User: What chemical problem does this site on the gammaproteobacterial UPF0125 protein EA419_11040 pose for an antibody Fv?

Target: MNEKALQVEVAAGLPDRQLVIPLILPSGATVQDALAAANLPGRMPGLEINPACIGVFGRLSALDRPLADGDRVEVYRPLKADPKEVRRQLAELERSSKKG

Starting antibody: VH: DVQLQESGPSLVKPSQTLSLTCSVTGDSSTGFAFSWIRKFPGNRLEYMGYVISEGKTHYNPSLKSRISITRDTSKNQYYLDLNSVTTEDTATYYCANQQFDYWGQGTLVTVSA VL: DIVLTQSPATLSVTPGNSVSLSCRASQSVGNNVHWYQQKSHESPRLLIKYASTRYSGIPSRFRGRGRGTRFRLSINSVETEDFGMYFCQQVNDMPLTFGGGTKLEIK

This is the structural model for those sequences.
Amino acid sequence: MNEKALQVEVAAGLPDRQLVIPLILPSGATVQDALAAANLPGRMPGLEINPACIGVFGRLSALDRPLADGDRVEVYRPLKADPKEVRRQLAELERSSKKG
Amino acid sequence: DVQLQESGPSLVKPSQTLSLTCSVTGDSSTGFAFSWIRKFPGNRLEYMGYVISEGKTHYNPSLKSRISITRDTSKNQYYLDLNSVTTEDTATYYCANQQFDYWGQGTLVTVSA
Amino acid sequence: DIVLTQSPATLSVTPGNSVSLSCRASQSVGNNVHWYQQKSHESPRLLIKYASTRYSGIPSRFRGRGRGTRFRLSINSVETEDFGMYFCQQVNDMPLTFGGGTKLEIK
């Protein structure tokens, strides 16, 4: 039985650059599977992945959400105190996710 | 950059289990999803399967219950077990990352009585 | 499984001339085709991703095109280091599958 292979991306931003990691995953793969396959902690030492700060196309997402073909999983940087800064970073990621 | 190297026996008898190791080194060497691919005599390539997290795998249905792919993250190693081999399993075996832009050198395994 | 049919099986060319290699899928795969080169005693080398995007470090003489069921890899002005096997791969459906290859050899 053939099943669609999912072409997805995992993205994380640094203040001066964005890291985008393309992945080919089997149907039924979740946000958590994409994060594990991408290995962001190994690529970005010191990054803490907060499950509450994971998005798909600018909307927050649970780790167990199934992925669709073309999805981009976005890892938002943890913020210490400022709700306005959180909102600004989400808006910036949403704008960058609309590039073709 | 990631570097991959396959290792294991070059000769396996029919009905035995073929067991291979893929060793992964280089920067950002942990956490990638890794695949096994084999190339038969006559240049036919076959995707065998991959592992994307501990216990989470996908296998080519043609290999069904004969294949197992596992990992040891502490050693940054990935393992292929192929049970009940026949001479038709003679091939060069490669490991590769999930995007297929890094491949090991390949290891020839001959299945012969 | 999606079957990829590559043609011709063997292509003889004099260095300096240009060639085009064909890959046909048994059903539509969108642009989800990759191309690889494999020389004797070497592992496959990724050339083209998603039908037309050259992988980093791949010379511009390699060009891919196609969508759906028909794909081509062009090599302008073939160089002596280009001889070897070329494979297409579809990444649209699981299991991932490869074409049977085209051997590019010196005429």
């Amino acid at each position: 039985m053939n099943e669609k292979a999912l072409q997805v991306e995992v993205a994380a931003g640094l203040p001066d650059r964005q890291l985008v990691i393309p992945l080919i995953l089997p149907s039924g793969a979740t946000v958590q599977d994409a994060l594990a396959a991408a290995n962001l902690p190994g690529r970005m030492p010191g990054l803490e992945i907060n499950p509450a700060c994971i998005g798909v196309f600018g909307r927050l997402s649970a780790l167990d959400r199934p992925l669709a073909d073309g999805d981009r999983v976005e890892v938002y940087r943890p913020l210490k105190a400022d709700p306005k800064e959180v909102r600004r970073q989400l808006a910036e990621l949403e704008r960058s996710s609309k590039k073709g | 950059d990631v570097q991959l190297q396959e290792s294991g026996p070059s000769l396996v008898k029919p009905s035995q289990t073929l067991s291979l190791t893929c060793s992964v080194t280089g920067d950002s060497s942990t956490g990638f999803a890794f695949s096994w691919i084999r190339k038969f005599p006559g240049n036919r390539l076959e995707y065998m399967g991959y592992v994307i997290s501990e216990g989470k795998t996908h296998y080519n249905p043609s290999l069904k219950s004969r294949i197992s792919i596992t990992r040891d993250t502490s050693k940054n190693q990935y393992y292929l077990d192929l049970n009940s081999v026949t001479t038709e399993d003679t091939a060069t075996y490669y490991c590769a990352n999930q995007q297929f832009d890094y491949w090991g050198q390949g290891t020839l395994v001959t299945v012969s009585a | 499984d999606i079957v990829l049919t590559q043609s011709p099986a063997t292509l003889s060319v004099t260095p300096g001339n240009s060639v085009s290699l064909s890959c046909r899928a048994s059903q539509s795969v969108g642009n989800n085709v990759h191309w690889y080169q494999q020389k004797s005693h070497e592992s496959p080398r990724l050339l083209i991703k998603y039908a037309s995007t050259r992988y980093s470090g791949i010379p511009s003489r390699f060009r891919g095109r196609g969508r759906g069921t028909r794909f081509r890899l062009s090599i302008n002005s073939v160089e002596t280091e280009d001889f070897g096997m070329y494979f297409c791969q579809q990444v649209n459906d699981m299991p991932l599958t490869f074409g049977g290859g085209t051997k590019l050899e010196i005429k």

Model: The antibody must hydrogen-bond to exposed strand backbone and cover nonpolar side chains while accommodating charged neighbours. Target Ile24, Leu25 and Pro26 offer a nonpolar stretch, with Glu3 and Lys4 in a nearby loop and Asp33 and Arg43 on helices. Numbering is sequential along each chain, rather than by antibody convention. All structures and effects on binding here are computed, not measured.

User: Is phenylalanine in place of heavy Gln98, with alanine in place of light Asp93, harmful or helpful?

Model: Harmful, the prediction suggests. Heavy Gln98 hydrogen-bonds to the backbone of target Ile24, and light Asp93 rests against target Asn2. A phenylalanine side chain cannot make that bond, a plausible cost, but the variant has no reliable modelled placement.

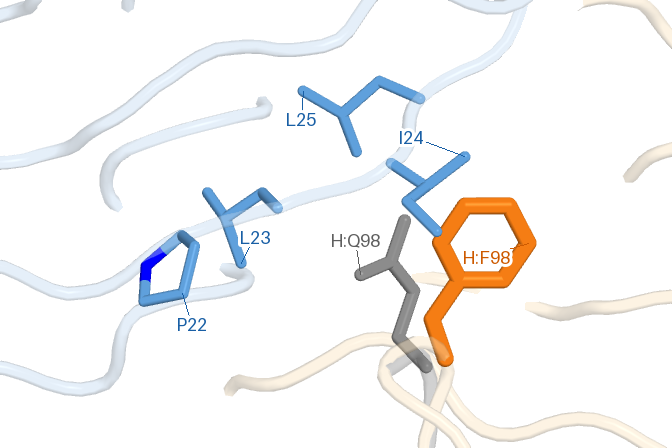
Phenylalanine (orange) in place of heavy Gln98 (gray), overlaid on the parent's pose beside target Pro22 to Leu25 (blue). Each close-up shows one of several predicted models, with close polar atoms joined by dashes; some don't hold up in repeat predictions, and the text doesn't count them.

User: With phenylalanine in place of heavy Tyr50 and aspartate in place of light Leu96, would you call the result stronger or weaker?

Model: Much weaker, as predicted. Heavy Tyr50 loses the hydroxyl that can bond to target Ile24's backbone, while a charge replaces the leucine grazing target Ala5. Either could hurt; the structure is too uncertain to say.

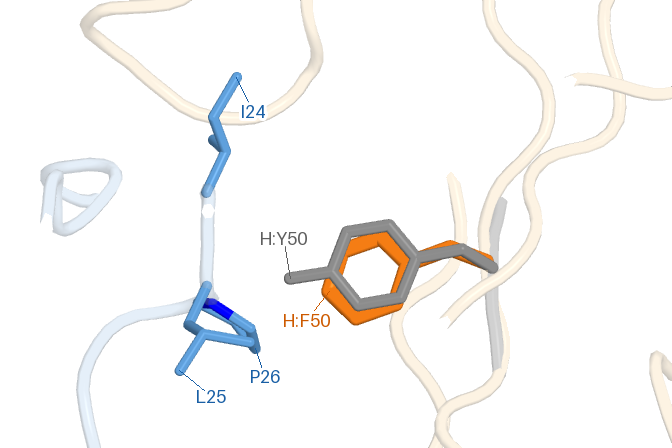
Phenylalanine in place of heavy Tyr50, overlaid on the parent's pose beside target Ile24 to Pro26.

User: Is the variant with arginine in place of heavy Phe32 and isoleucine in place of heavy Gln98 stronger than the parent sequence?

Model: No, it is computed to be about equivalent. Position 32 trades target Arg43 for Asn39 and a backbone bond with Ala37. Isoleucine keeps target Leu23 but loses the Ile24 bond. Gains may offset losses, and the parent sequence stays.

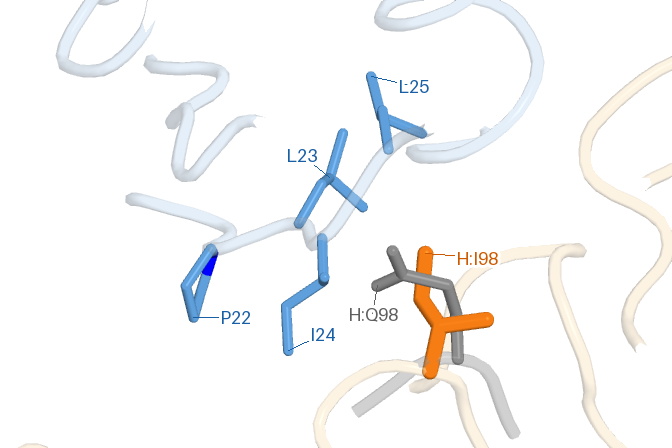
Isoleucine in place of heavy Gln98, beside target Pro22 to Leu25.

User: How would you characterise the impact of tyrosine in place of light Asp93 and phenylalanine in place of light Met94?

Model: The modelled bound state is stabilised. In this third light-chain binding loop, tyrosine reaches beyond target Asn2 to Glu3 and Lys4. Phenylalanine keeps methionine's backbone bond to target Glu3 and its contacts with Ala5 and Pro26, adding Leu25. The rings probably cover this surface more fully, though their contributions cannot be separated. Both substitutions carry forward.

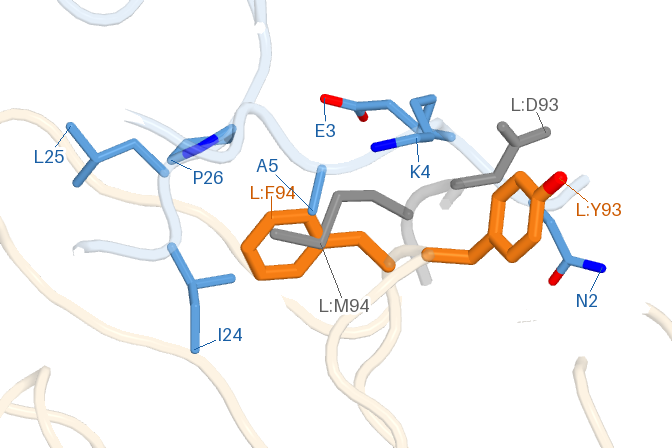
Tyrosine and phenylalanine in place of light Asp93 and Met94, beside target Asn2 to Ala5 and Ile24 to Pro26.

User: Would leucine in place of heavy Ile52, with glutamate in place of heavy Asp101, leave the antibody binding any differently?

Model: Yes, far more strongly, by prediction. The antibody shifts, and position 52, in the second heavy-chain loop, leaves charged target Asp33 for Leu25 and Ala37, apparently better partners for a hydrocarbon. Position 101 loses its salt bridge to target Arg43, which heavy Phe32 now contacts, and heavy Ser53 bonds to target Ala37's backbone. The substitutions share the credit and join the parent sequence.

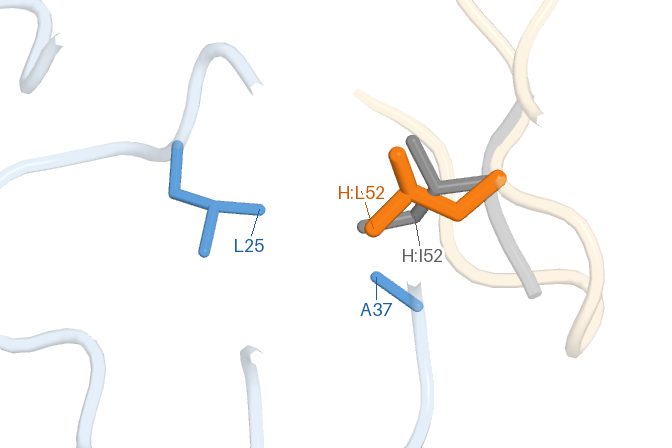
Leucine in place of heavy Ile52, in the new pose beside target Leu25 and Ala37.

User: Would a variant with asparagine in place of heavy Phe32 and serine in place of heavy Glu54 bind less well?

Model: Yes, less well, as modelled. Asparagine keeps target Asn39 but loses Arg43. Serine exchanges contact with target Ala36 and Ala37 for a hydrogen bond to Asp33, and heavy Leu52 slips off its nonpolar partners. The new bond seems insufficient compensation.

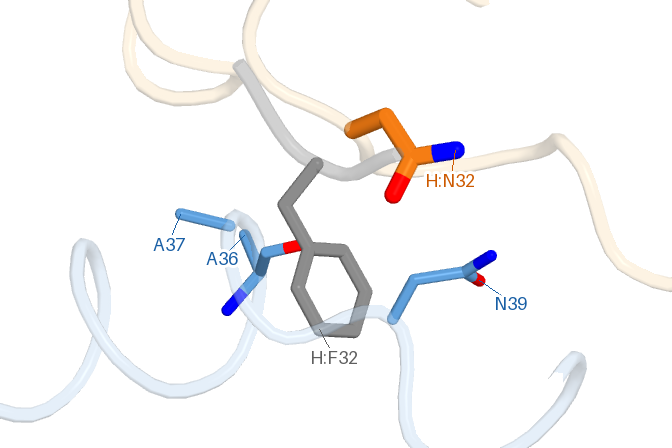
Asparagine in place of heavy Phe32, in the new pose beside target Ala36, Ala37 and Asn39.

User: Is asparagine in place of heavy Phe32 harmful or helpful alongside aspartate in place of light Asn92?

Model: Harmful, according to the prediction. Aspartate turns a hydrogen bond with target Lys4 into a salt bridge, and heavy Asn32 bonds to target Asn39. Losing the ring's contact with target Arg43, and heavy Ser53's backbone partner, may outweigh both.

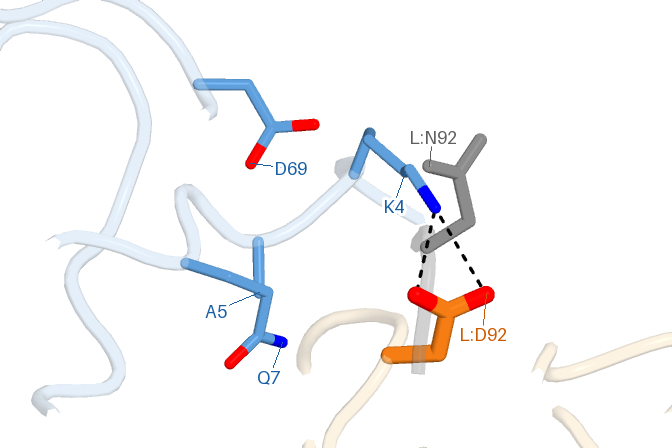
Aspartate in place of light Asn92, beside target Lys4, Ala5 and Gln7.

User: If the next step puts leucine in place of heavy Glu54 and tyrosine in place of heavy Gln98, is the result stronger or weaker?

Model: Weaker, as computed. Tyrosine preserves the bond to target Ile24 and adds Leu25 and Ala37, but position 54 moves from the target's alanines to Gln32. In the shifted complex, heavy Phe32 loses target Arg43 and heavy Leu52 loses target Leu25, which may explain the decline.

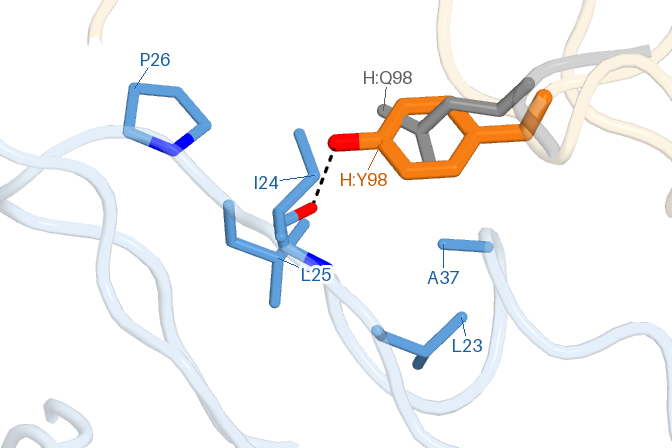
Tyrosine in place of heavy Gln98, in the new pose beside target Ile24, Leu25 and Ala37.

User: Does serine in place of heavy Glu54, with threonine in place of heavy Gln98, make a stronger binder than the parent sequence?

Model: No, a weaker one is predicted. Serine again leaves the target's alanines for Asp33. Threonine, perhaps too short to bond to target Ile24, only brushes Ala37, and heavy Leu52 is displaced as the antibody shifts.

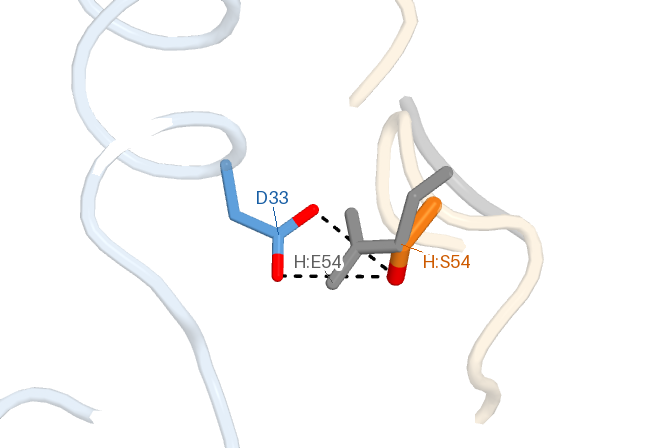
Serine in place of heavy Glu54, in the new pose beside target Asp33.

User: How do glutamate in place of light Tyr55 and aspartate in place of light Asn92 affect the bound state?

Model: It is destabilised in the model. Neither residue at 55 contacts the target consistently, and aspartate gains the salt bridge to target Lys4, so local contacts do not explain this. Farther away, a shift separates heavy Phe32 from target Arg43, and heavy Leu52 from its nonpolar partners.

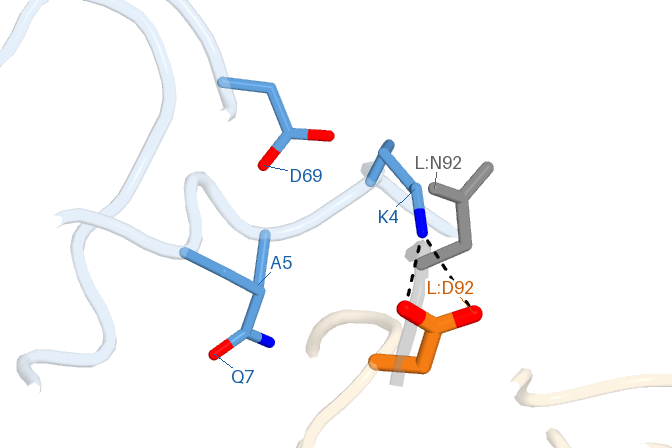
Aspartate in place of light Asn92, near target Lys4, Ala5 and Asp69.

User: Would serine in place of heavy Glu54, with aspartate in place of light Asn92, change binding?

Model: Yes, it is expected to weaken. Serine bonds to target Asp33 and aspartate pairs with target Lys4, yet heavy Phe32 and Leu52 suffer the same losses. Added polar contacts again seem a poor exchange for that packing.

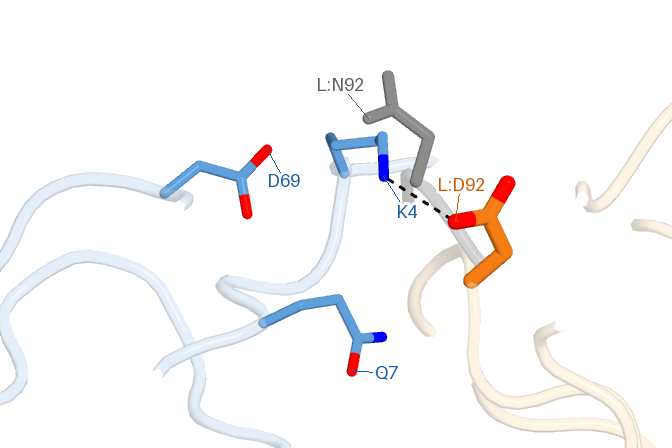
Aspartate in place of light Asn92, near target Lys4, Gln7 and Asp69.

User: Would the antibody bind less well with aspartate in place of light Asn92 and serine in place of light Tyr93?

Model: Yes, that is the prediction. The salt bridge forms, but serine only skims the loop where tyrosine lies against target Asn2 and Lys4. Reduced coverage and an accompanying shift may both contribute.

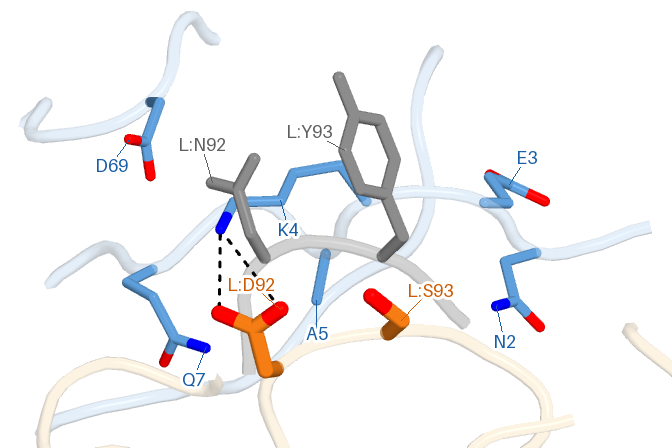
Aspartate and serine in place of light Asn92 and Tyr93, beside target Asn2 to Ala5.

User: Is aspartate in place of light Tyr93, with methionine in place of light Phe94, harmful or helpful?

Model: Very harmful, as computed. This step restores the starting residues. Aspartate bonds to target Asn2 but loses Lys4. Methionine keeps the backbone bond to target Glu3 but gives up Lys4, Ile24 and Leu25, and the antibody shifts. The aromatic pair apparently still matters with the altered heavy chain.

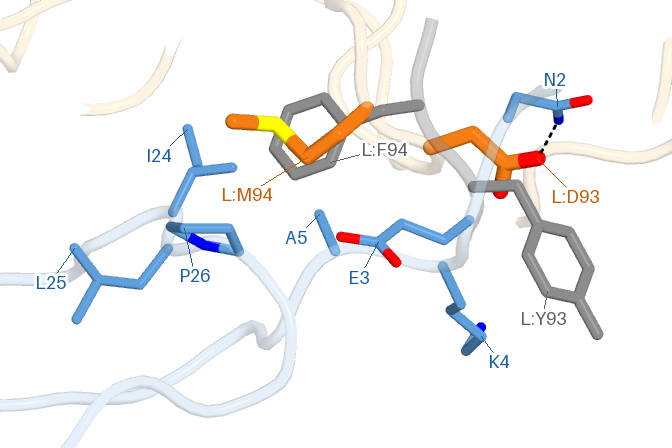
Aspartate and methionine in place of light Tyr93 and Phe94, beside target Asn2 to Ala5 and Ile24 to Pro26.

User: With asparagine in place of heavy Ser29 and leucine in place of heavy Phe32, is binding stronger or weaker?

Model: Weaker, by prediction. Position 29 loses a faint contact with target Arg43, and leucine reaches target Asn39 but not Arg43. A flat ring may suit that arginine better, though neither substitution is isolated.

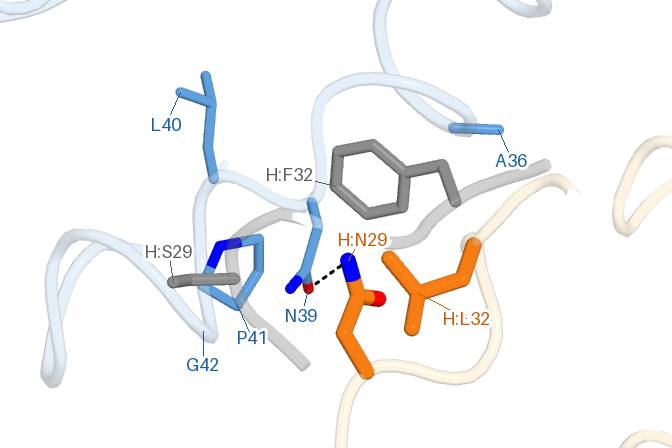
Asparagine and leucine in place of heavy Ser29 and Phe32, in the new pose near target Asn39 to Gly42.

User: Is the variant with glycine in place of light Asn32 and isoleucine in place of light Asn92 stronger than the parent sequence?

Model: No, it is predicted to be far weaker. Glycine gives up glancing contacts with target Lys4, Gln7 and Asp69. Isoleucine retains the backbone bond to target Ala5, but its side chain cannot hydrogen-bond to Lys4. Losing these polar partners may drive the shift that also disrupts heavy-chain packing.

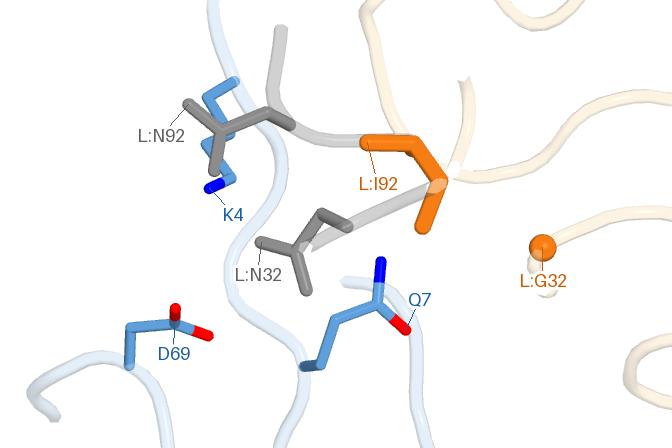
Glycine and isoleucine in place of light Asn32 and Asn92, beside target Lys4, Gln7 and Asp69.

User: Which design comes out best overall?

Model: The one carrying light Tyr93 and Phe94 with heavy Leu52 and Glu101. Its predicted binding is far better than the starting antibody's, with moderate confidence in the modelled interface.

Final antibody: VH: DVQLQESGPSLVKPSQTLSLTCSVTGDSSTGFAFSWIRKFPGNRLEYMGYVLSEGKTHYNPSLKSRISITRDTSKNQYYLDLNSVTTEDTATYYCANQQFEYWGQGTLVTVSA VL: DIVLTQSPATLSVTPGNSVSLSCRASQSVGNNVHWYQQKSHESPRLLIKYASTRYSGIPSRFRGRGRGTRFRLSINSVETEDFGMYFCQQVNYFPLTFGGGTKLEIK

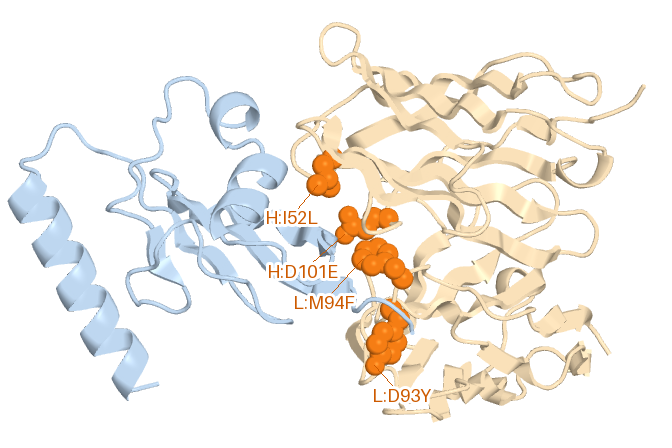
The final complex, with the target pale blue, the antibody pale orange and substituted side chains as orange spheres.

User: What does this target want from a binder?

Model: The predictions favour aromatic rings at light 93 and 94, covering the target's N-terminal loop and Ile24 to Pro26, next to a neutral amide at light 92 for target Lys4. They favour heavy Leu52 against target Leu25 and Ala37, introduced alongside heavy Glu101, and heavy Phe32 against target Asn39 and Arg43.

Polar contacts surround this packing. Heavy Ser53, Gln98 and Gln99 bond to target backbone, heavy Lys56 pairs with target Asp33, and light Tyr50 and Val91 bond to target Gln7.

The predictions disfavour combinations that remove those rings, replace heavy Glu54 with serine or leucine, put aspartate or isoleucine at light 92, or pair heavy Phe50 with light Asp96. Because substitutions come in pairs, individual preferences remain inferences. Here, an extra hydrogen bond or salt bridge seems not to repay disturbed packing elsewhere.